# A nanobody against the protein component of ribonuclease P

The target was the protein component of ribonuclease P, the enzyme that trims the 5′ leader from precursor tRNA, from Alphaproteobacteria. The site spanned helices, strands and loops, mixing basic side chains with hydrophobic patches.

Target sequence: MIQRLKTRRQFLRVAAENRKWAAPGIVLQAAPQPSDDRTGDNGPRYGLTVSKRVGNAVTRNRARRRLRAVAEEILPTIASTEYDYVLIGRKGTPSRDFSALRKDLKTGLEKLGALRELNNDNDAPDRAH

Starting nanobody: QVQLVESGGSLVQPGGSLRLSCAASGRTSNVNTVGWFRQAPGKEREFVAAISLFLDETNYADSAKGRFTLSRDNTKNTVYLQMNSLKPDDTAVYYCAASPLPWPVEDEEWYLYWGQGTQVTVSS

The two are predicted to dock like this:
């Protein structure tokens, strides 16, 4: 289980970076981790937000479980360790096919330039933004 | 950083209509949500409505649903609150506020920038 963001200050800091991507099942935000808040053995951190607009309490809890599952699977594997992330649930999050949620997060990481560097190719991938 | 200016507050009769404007200036690229709050004399400030400029989604308080409508003019960095069927209970100072959050959040503690307010008075 990777480290979680939990405070309003942390969520506002990530939002203020204005680095975000909206996919059908996830809105993804990213911000550089604060230099005074990092340690040498910390990986990526993430927060979840599922607002009341997504549905009732049962529906929101399902959305949270699905967002947590996809984040814990994908972020440690392919996400840059230099960033904090926030995953925001959408109306479709509770019911969207899980493999599609994986693609949503992976696409978001690509679009935000937050994929972990795995080779020494100097060419930057073309991003949507 | 971000300056917000409300306008359009006025005296209006019950059942009347009024359009409020919230014009944003400064570092508006970080304004992803604009919210309207109001405070009547002797009461706590309360949420009225919000629009996400990123998701193009709205959120209305129960007291506003069916009567108030948010809209925006991207070319003017302006959000409008159209208020119809006004009641004396709608009398308040109306504030616009801005947040970097990309969804139309209702809790005022998520709003970083606030206007000075515009007075709306509904009285015969």
């Amino acid at each position: 289980m990777i480290q979680r963001l939990k405070t309003r200050r942390q969520f506002l800091r990530v939002a203020a970076e204005n680095r975000k991507w909206a996919a059908p099942g996830i809105v993804l935000q990213a911000a550089p981790q604060p230099s005074d808040d990092r340690t040498g053995d910390n990986g990526p951190r993430y927060g979840l937000t599922v607002s009341k607009r997504v549905g009732n309490a049962v529906t929101r809890n399902r959305a949270r479980r699905r967002l947590r599952a996809v984040a814990e699977e994908i972020l440690p594997t392919i996400a840059s360790t230099e960033y904090d992330y926030v995953l925001i649930g959408r109306k479709g999050t509770p019911s969207r096919d899980f493999s599609a949620l994986r693609k949503d997060l992976k696409t978001g990481l690509e679009k935000l330039g937050a994929l972990r560097e795995l080779n020494n190719d100097n060419d930057a991938p073309d991003r949507a933004h | 950083q971000v300056q917000l200016v409300e306008s359009g507050g006025s005296l209006v009769q019950p059942g009347g209509s009024l359009r409020l404007s919230c014009a944003a200036s400064g570092r508006t690229s970080n304004v992803n949500t604009v919210g309207w709050f109001r405070q009547a004399p002797g009461k706590e400030r309360e949420f009225v409505a919000a629009i996400s400029l990123f998701l193009d989604e709205t959120n209305y308080a129960d007291s506003a649903k069916g009567r108030f409508t948010l809209s925006r003019d991207n070319t003017k960095n302006t959000v409008y609150l159209q208020m119809n069927s006004l009641k004396p209970d709608d009398t308040a100072v109306y504030y616009c506020a801005a947040s970097p959050l990309p969804w139309p959040v209702e809790d005022e503690e998520w709003y970083l920038y606030w206007g000075q307010g515009t007075q709306v008075t509904v009285s015969s």

No design here was made or assayed, so all structures and outcomes are predictions. Numbering runs sequentially along each chain, without an antibody scheme.

At the start, the binder's CDR1 hydrogen-bonded to target A16, N18 and K20. CDR2 met target K20, W21, A22, V27, R53 and R90, while CDR3 stretched from the R8–A15 helix across strand residues Q29, T49 and I88. Each round was compared with the working design, the best up to then.

## CDR2 and the neighboring loops

Round 1 introduced S29F/E57D/L101T, and predicted affinity was higher. Binder F29 kept the backbone hydrogen bond to target N18 and added packing against it. The shorter D57 held its salt bridge to target R53 but lost R90, and T101 only grazed target L12, where leucine had packed. No single substitution could be credited, and all three entered the working design.

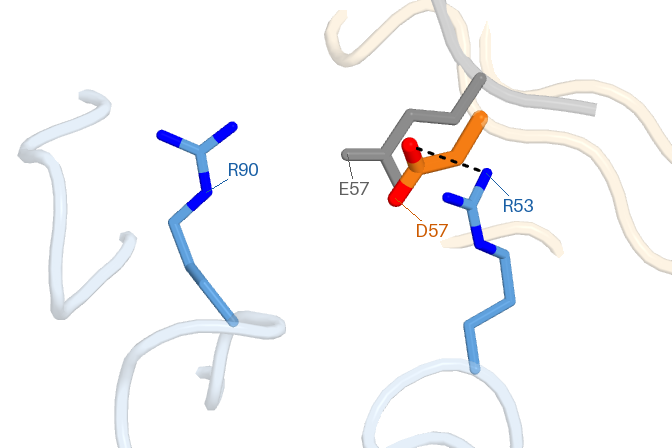
E57D beside target R53 and R90, with the old side chain gray, the new one orange and target residues blue. Throughout, dashed lines are the polar contacts of just the one model drawn; some don't hold up in repeat predictions, and the text doesn't count them.

Round 2, F54D/L55W/D57E, ranked far worse. Binder F54 had rested on target K20 and A22, and L55 on V27, but the variant could not be placed reliably. A charge and a bulky indole may have suited this largely nonpolar patch poorly.

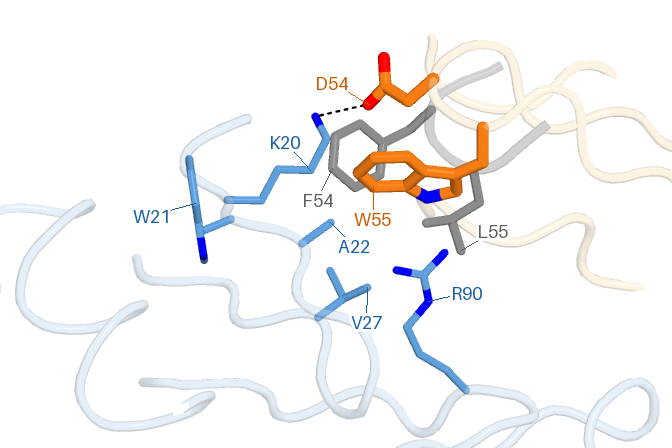
L55W and F54D with target K20, W21, A22, V27 and R90.

With D57Y/T101V/E106S in round 3, predicted affinity was lower. Binder Y57 packed against target R53 and hydrogen-bonded to R90, but the salt bridge was gone. S106 lost glutamate's salt bridge to target K52, and V101 remained peripheral. Removing acids from such a basic surface was the likely cost.

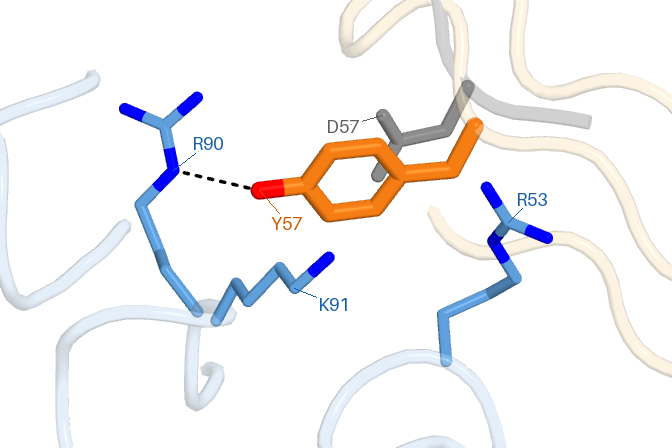
D57Y with target R53, R90 and K91.

Round 4 tried L55Q alone and ranked worse. Glutamine traded leucine's packing on target V27 for a hydrogen bond to R90, and binder D57 stopped packing against R53. The polar contact apparently did not repay the hydrophobic one.

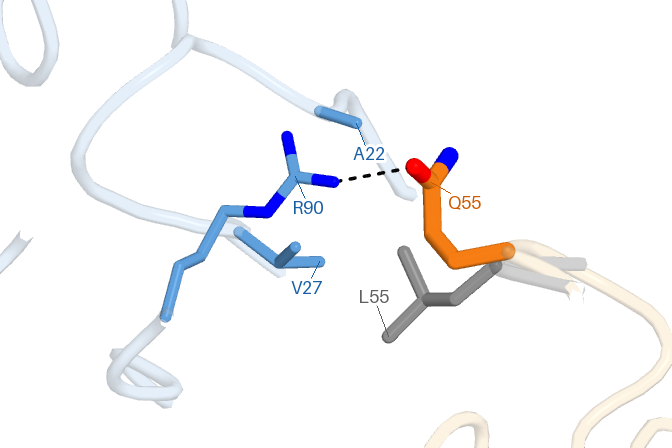
L55Q with target A22, V27 and R90.

For F54I in round 5, predicted affinity was far lower. No dependable pose emerged, although isoleucine is also hydrophobic. This suggested that the surface at target K20 and A22 needed the flat ring or the reach of phenylalanine.

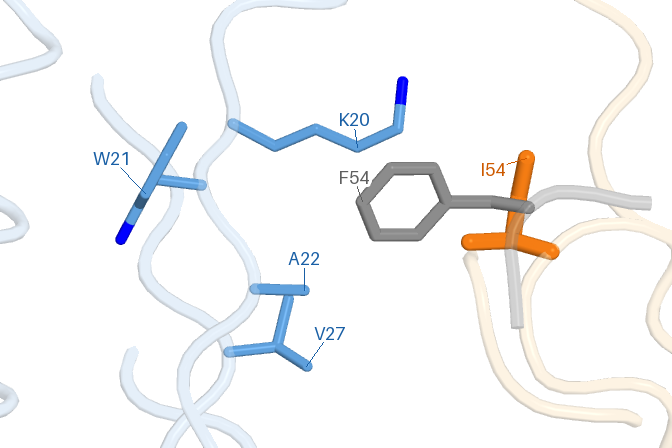
F54I with target K20, W21, A22 and V27.

## CDR3 across the helix and strands

Round 6 combined V34M/T101L/P104F and ranked worse. Binder L101 regained target L12 and F104 packed against R53, while position 34 stayed off the interface. Elsewhere, binder N30 stopped packing on target A16, and E106 on K52. Replacing the rigid proline may have shifted the loop, though the round could not separate the causes.

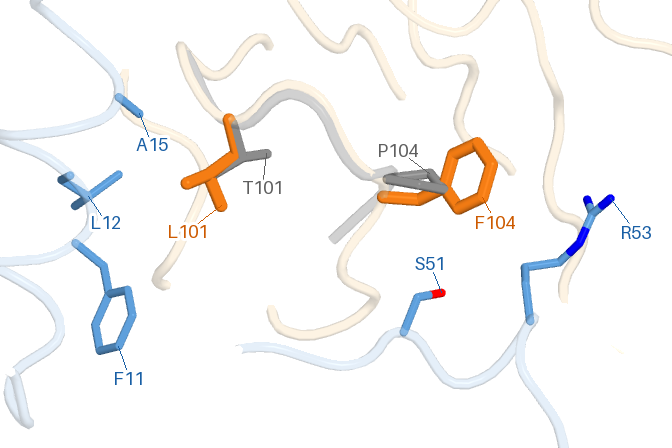
T101L and P104F with target F11, L12, A15, S51 and R53.

Round 7 made the single substitution W103E, and predicted affinity was higher. Tryptophan had packed against target T49 and I88. Glutamate still touched I88, packed on S51, and hydrogen-bonded to T49 and the S51 backbone. Binder D107 also gained a salt bridge to target R8. The spot seemed to prefer a hydrogen-bond acceptor to a large ring, and E103 was carried forward.

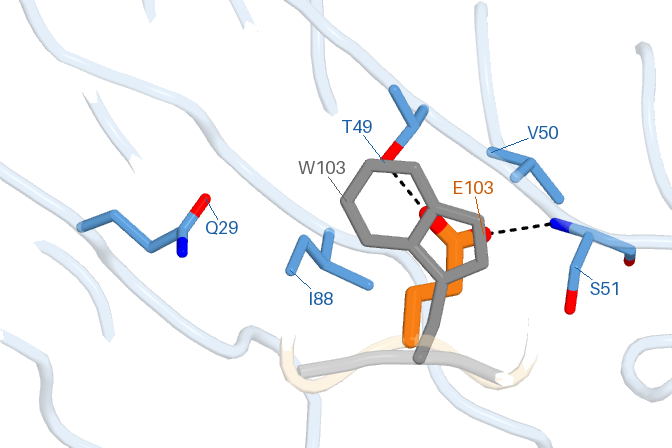
W103E with target Q29, T49, V50, S51 and I88.

Round 8, F29S/D57E/P100F, ranked better and became the working design. The first two substitutions restored starting residues: binder S29 only brushed target N18, while E57 again bridged both R53 and R90. F100 lay on target A15 and A16, whose small side chains plausibly left room for a ring, but lost proline's contact with L12. Binder N30 gained a hydrogen bond to target N18 as N32 lost one to K20. Which substitution mattered most was unresolved.

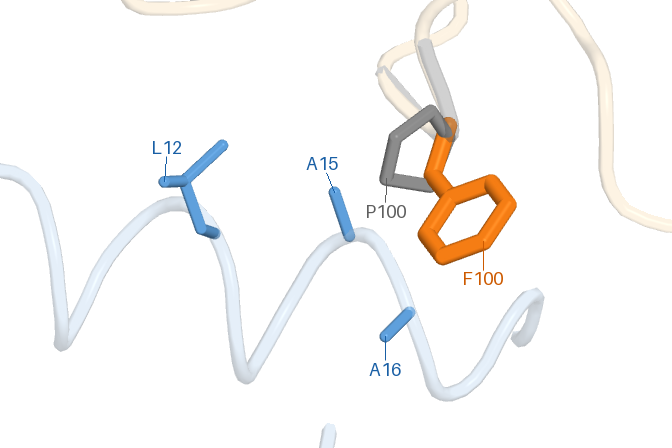
P100F with target L12, A15 and A16.

Predicted affinity for round 9, S29R/F100Q/P104L, was lower. Each new side chain touched the same target residues as its predecessor, so any explanation was indirect. Binder N30 lost its hydrogen bond to the target A16 backbone, P102 left K20, and E103 lost a salt bridge it had been making to R53. Binder E106 paired with target K52, evidently without compensating.

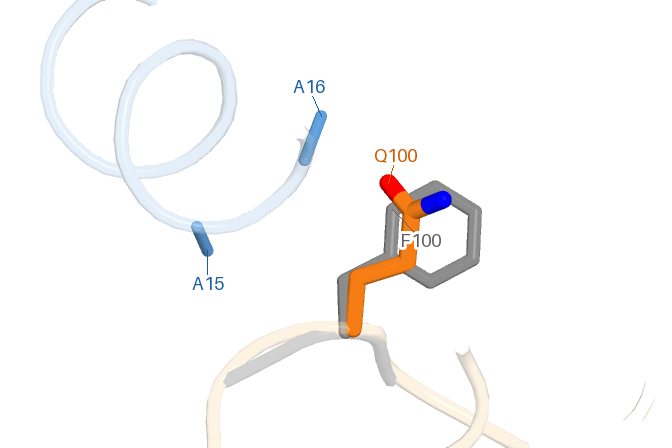
F100Q with target A15 and A16.

Round 10 brought L55W/E106Y/E109Y, which ranked far worse. Binder L55 had covered target V27, E106 had contacted S51 and K52, and E109 had lain loosely near R8 and L12. The variant had no trustworthy pose, so crowding and lost negative charge remained only possible causes.

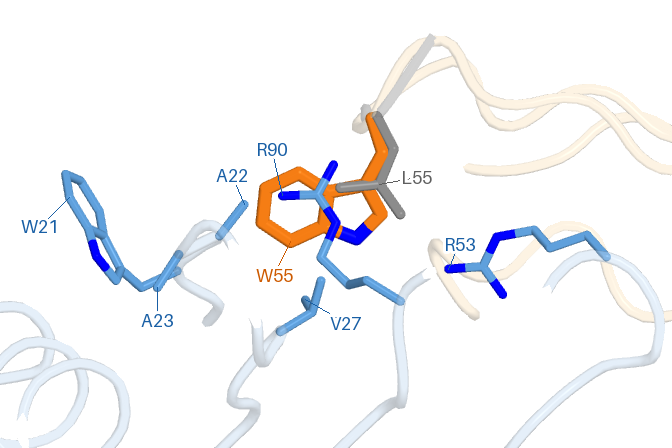
L55W, with the variant laid onto the earlier design's pose, beside target W21, A22, A23, V27, R53 and R90.

## Around target S51–R53 and the adjoining strands

In round 11, N59Q lowered predicted affinity. Binder N59 had packed against target R53, and the longer glutamine added K52 and a hydrogen bond to the R53 backbone. However, binder E103 lost its hold on target S51 and its packing on T49. The extra reach appeared to come at the expense of CDR3's fit.

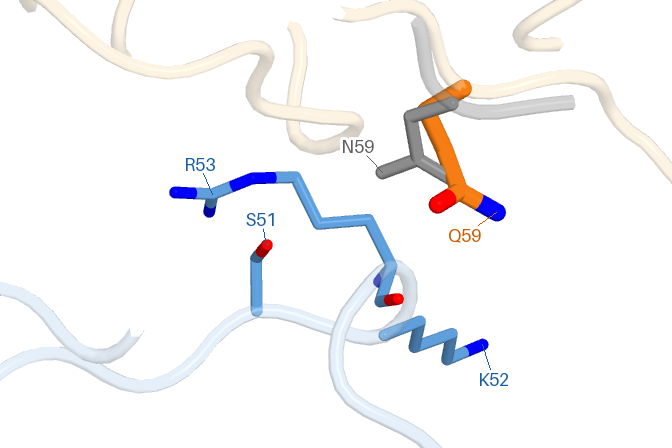
N59Q with target S51, K52 and R53.

Round 12, F54D/E57M/N59Q, ranked far worse. It removed the ring over target K20 and A22 and the acid bridging R53 and R90, and repeated the glutamine at 59. With no credible pose, the damage could not be apportioned.

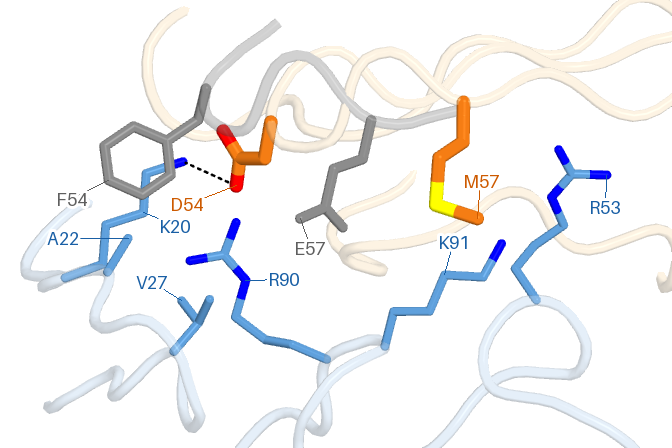
F54D and E57M with target K20, A22, V27, R53, R90 and K91.

After P102Y/E103L/D107W in round 13, predicted affinity was far lower. Binder P102 had nestled against target K20, Q29 and I88, E103 had bonded to T49, S51 and R53, and D107 had paired with R8. The model found no convincing placement, perhaps because a compact proline and two acids all gave way to bulky or nonpolar residues.

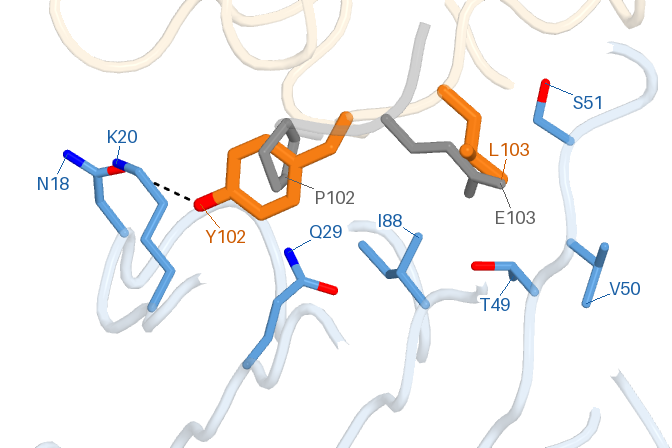
E103L and P102Y with target N18, K20, Q29, T49, V50, S51 and I88.

N59R, in round 14, ranked far worse. Arginine packed against target K52 as well as R53, while binder E103 lost T49 and P102 exchanged K20 for V27. As with glutamine, a longer side chain seemed to disturb CDR3, and a positive charge beside two basic residues probably added to the penalty.

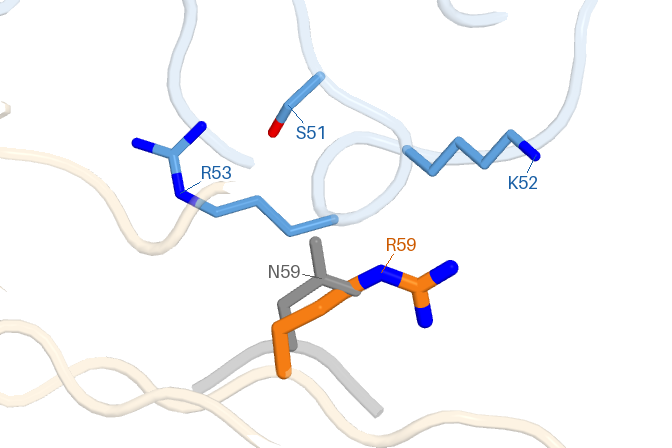
N59R with target S51, K52 and R53.

Round 15 applied N30L/F54L/P104L, and predicted affinity was far lower. Leucine could not supply binder N30's side-chain hydrogen bonding near target A16 and N18, F54's ring, or P104's rigidity beside R53. The pose was too uncertain to read, but the result was consistent with the earlier loss from F54I.

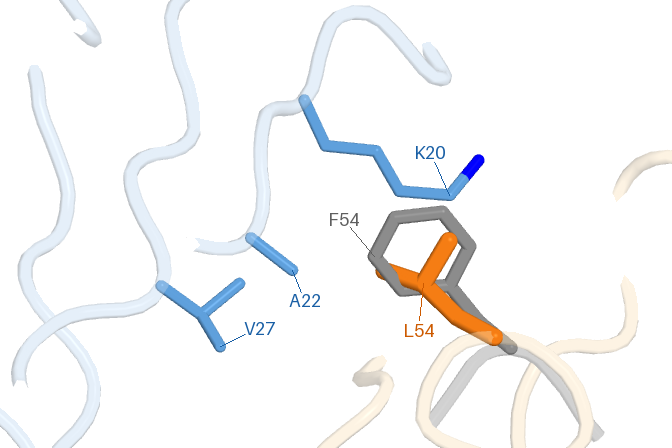
F54L with target K20, A22 and V27.

Round 16 tested P104I alone, and it ranked worse. Proline had packed against target R53, whereas isoleucine only skimmed S51. Binder E103 lost its R53 salt bridge, S51 backbone hydrogen bond and T49 packing, suggesting that the proline had helped position its neighbor.

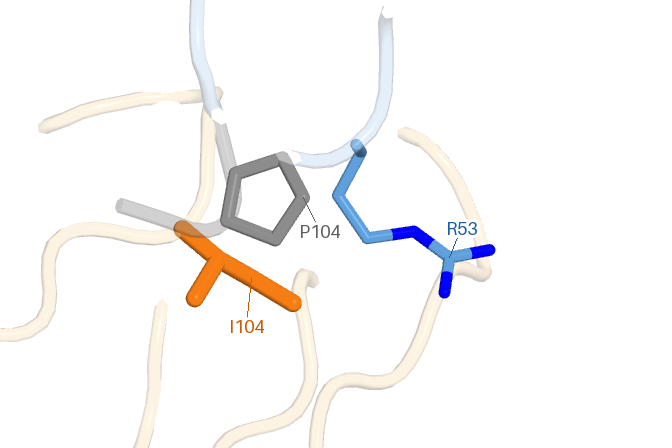
P104I beside target R53.

## The whole interface

The best design overall came from round 8. It differed from the start by P100F/L101T/W103E and ranked far better, with a confidently predicted interface.

Final nanobody: QVQLVESGGSLVQPGGSLRLSCAASGRTSNVNTVGWFRQAPGKEREFVAAISLFLDETNYADSAKGRFTLSRDNTKNTVYLQMNSLKPDDTAVYYCAASFTPEPVEDEEWYLYWGQGTQVTVSS

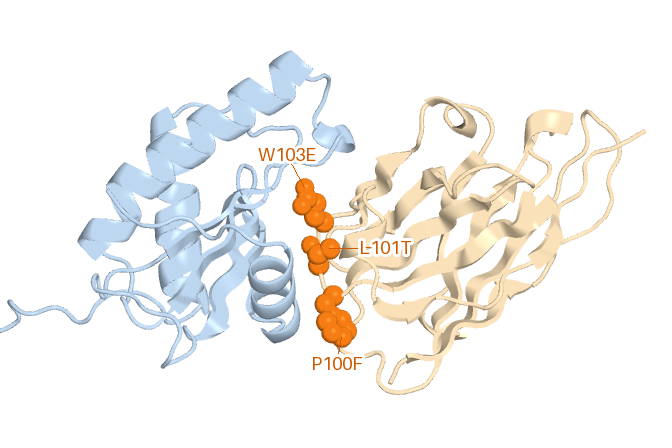
The final complex, with the target pale blue, the binder pale orange and side chains that differ from the start as orange spheres.

Against this target, the predictions favored acids facing the basic and polar parts of the site. The clearest case was binder E103 at target T49, S51 and R53. Binder E57 at target R53 and R90, E106 at K52 and D107 at R8 fitted the pattern, though none was tested alone.

They also favored well-fitted nonpolar contacts: binder F54 on target K20 and A22, and L55 on V27. With less direct evidence, binder F100 suited target A15 and A16, and P102 suited K20, Q29 and I88. Binder W110 and L112 on the target helix around L12, and N32 at N18, were never varied.

The predictions argued against losing the ring at binder position 54, making 55 polar, lengthening N59 (especially with a positive charge) or replacing P104. Several variants gained a local contact yet ranked worse, so a new contact was best judged alongside what its neighbors gave up.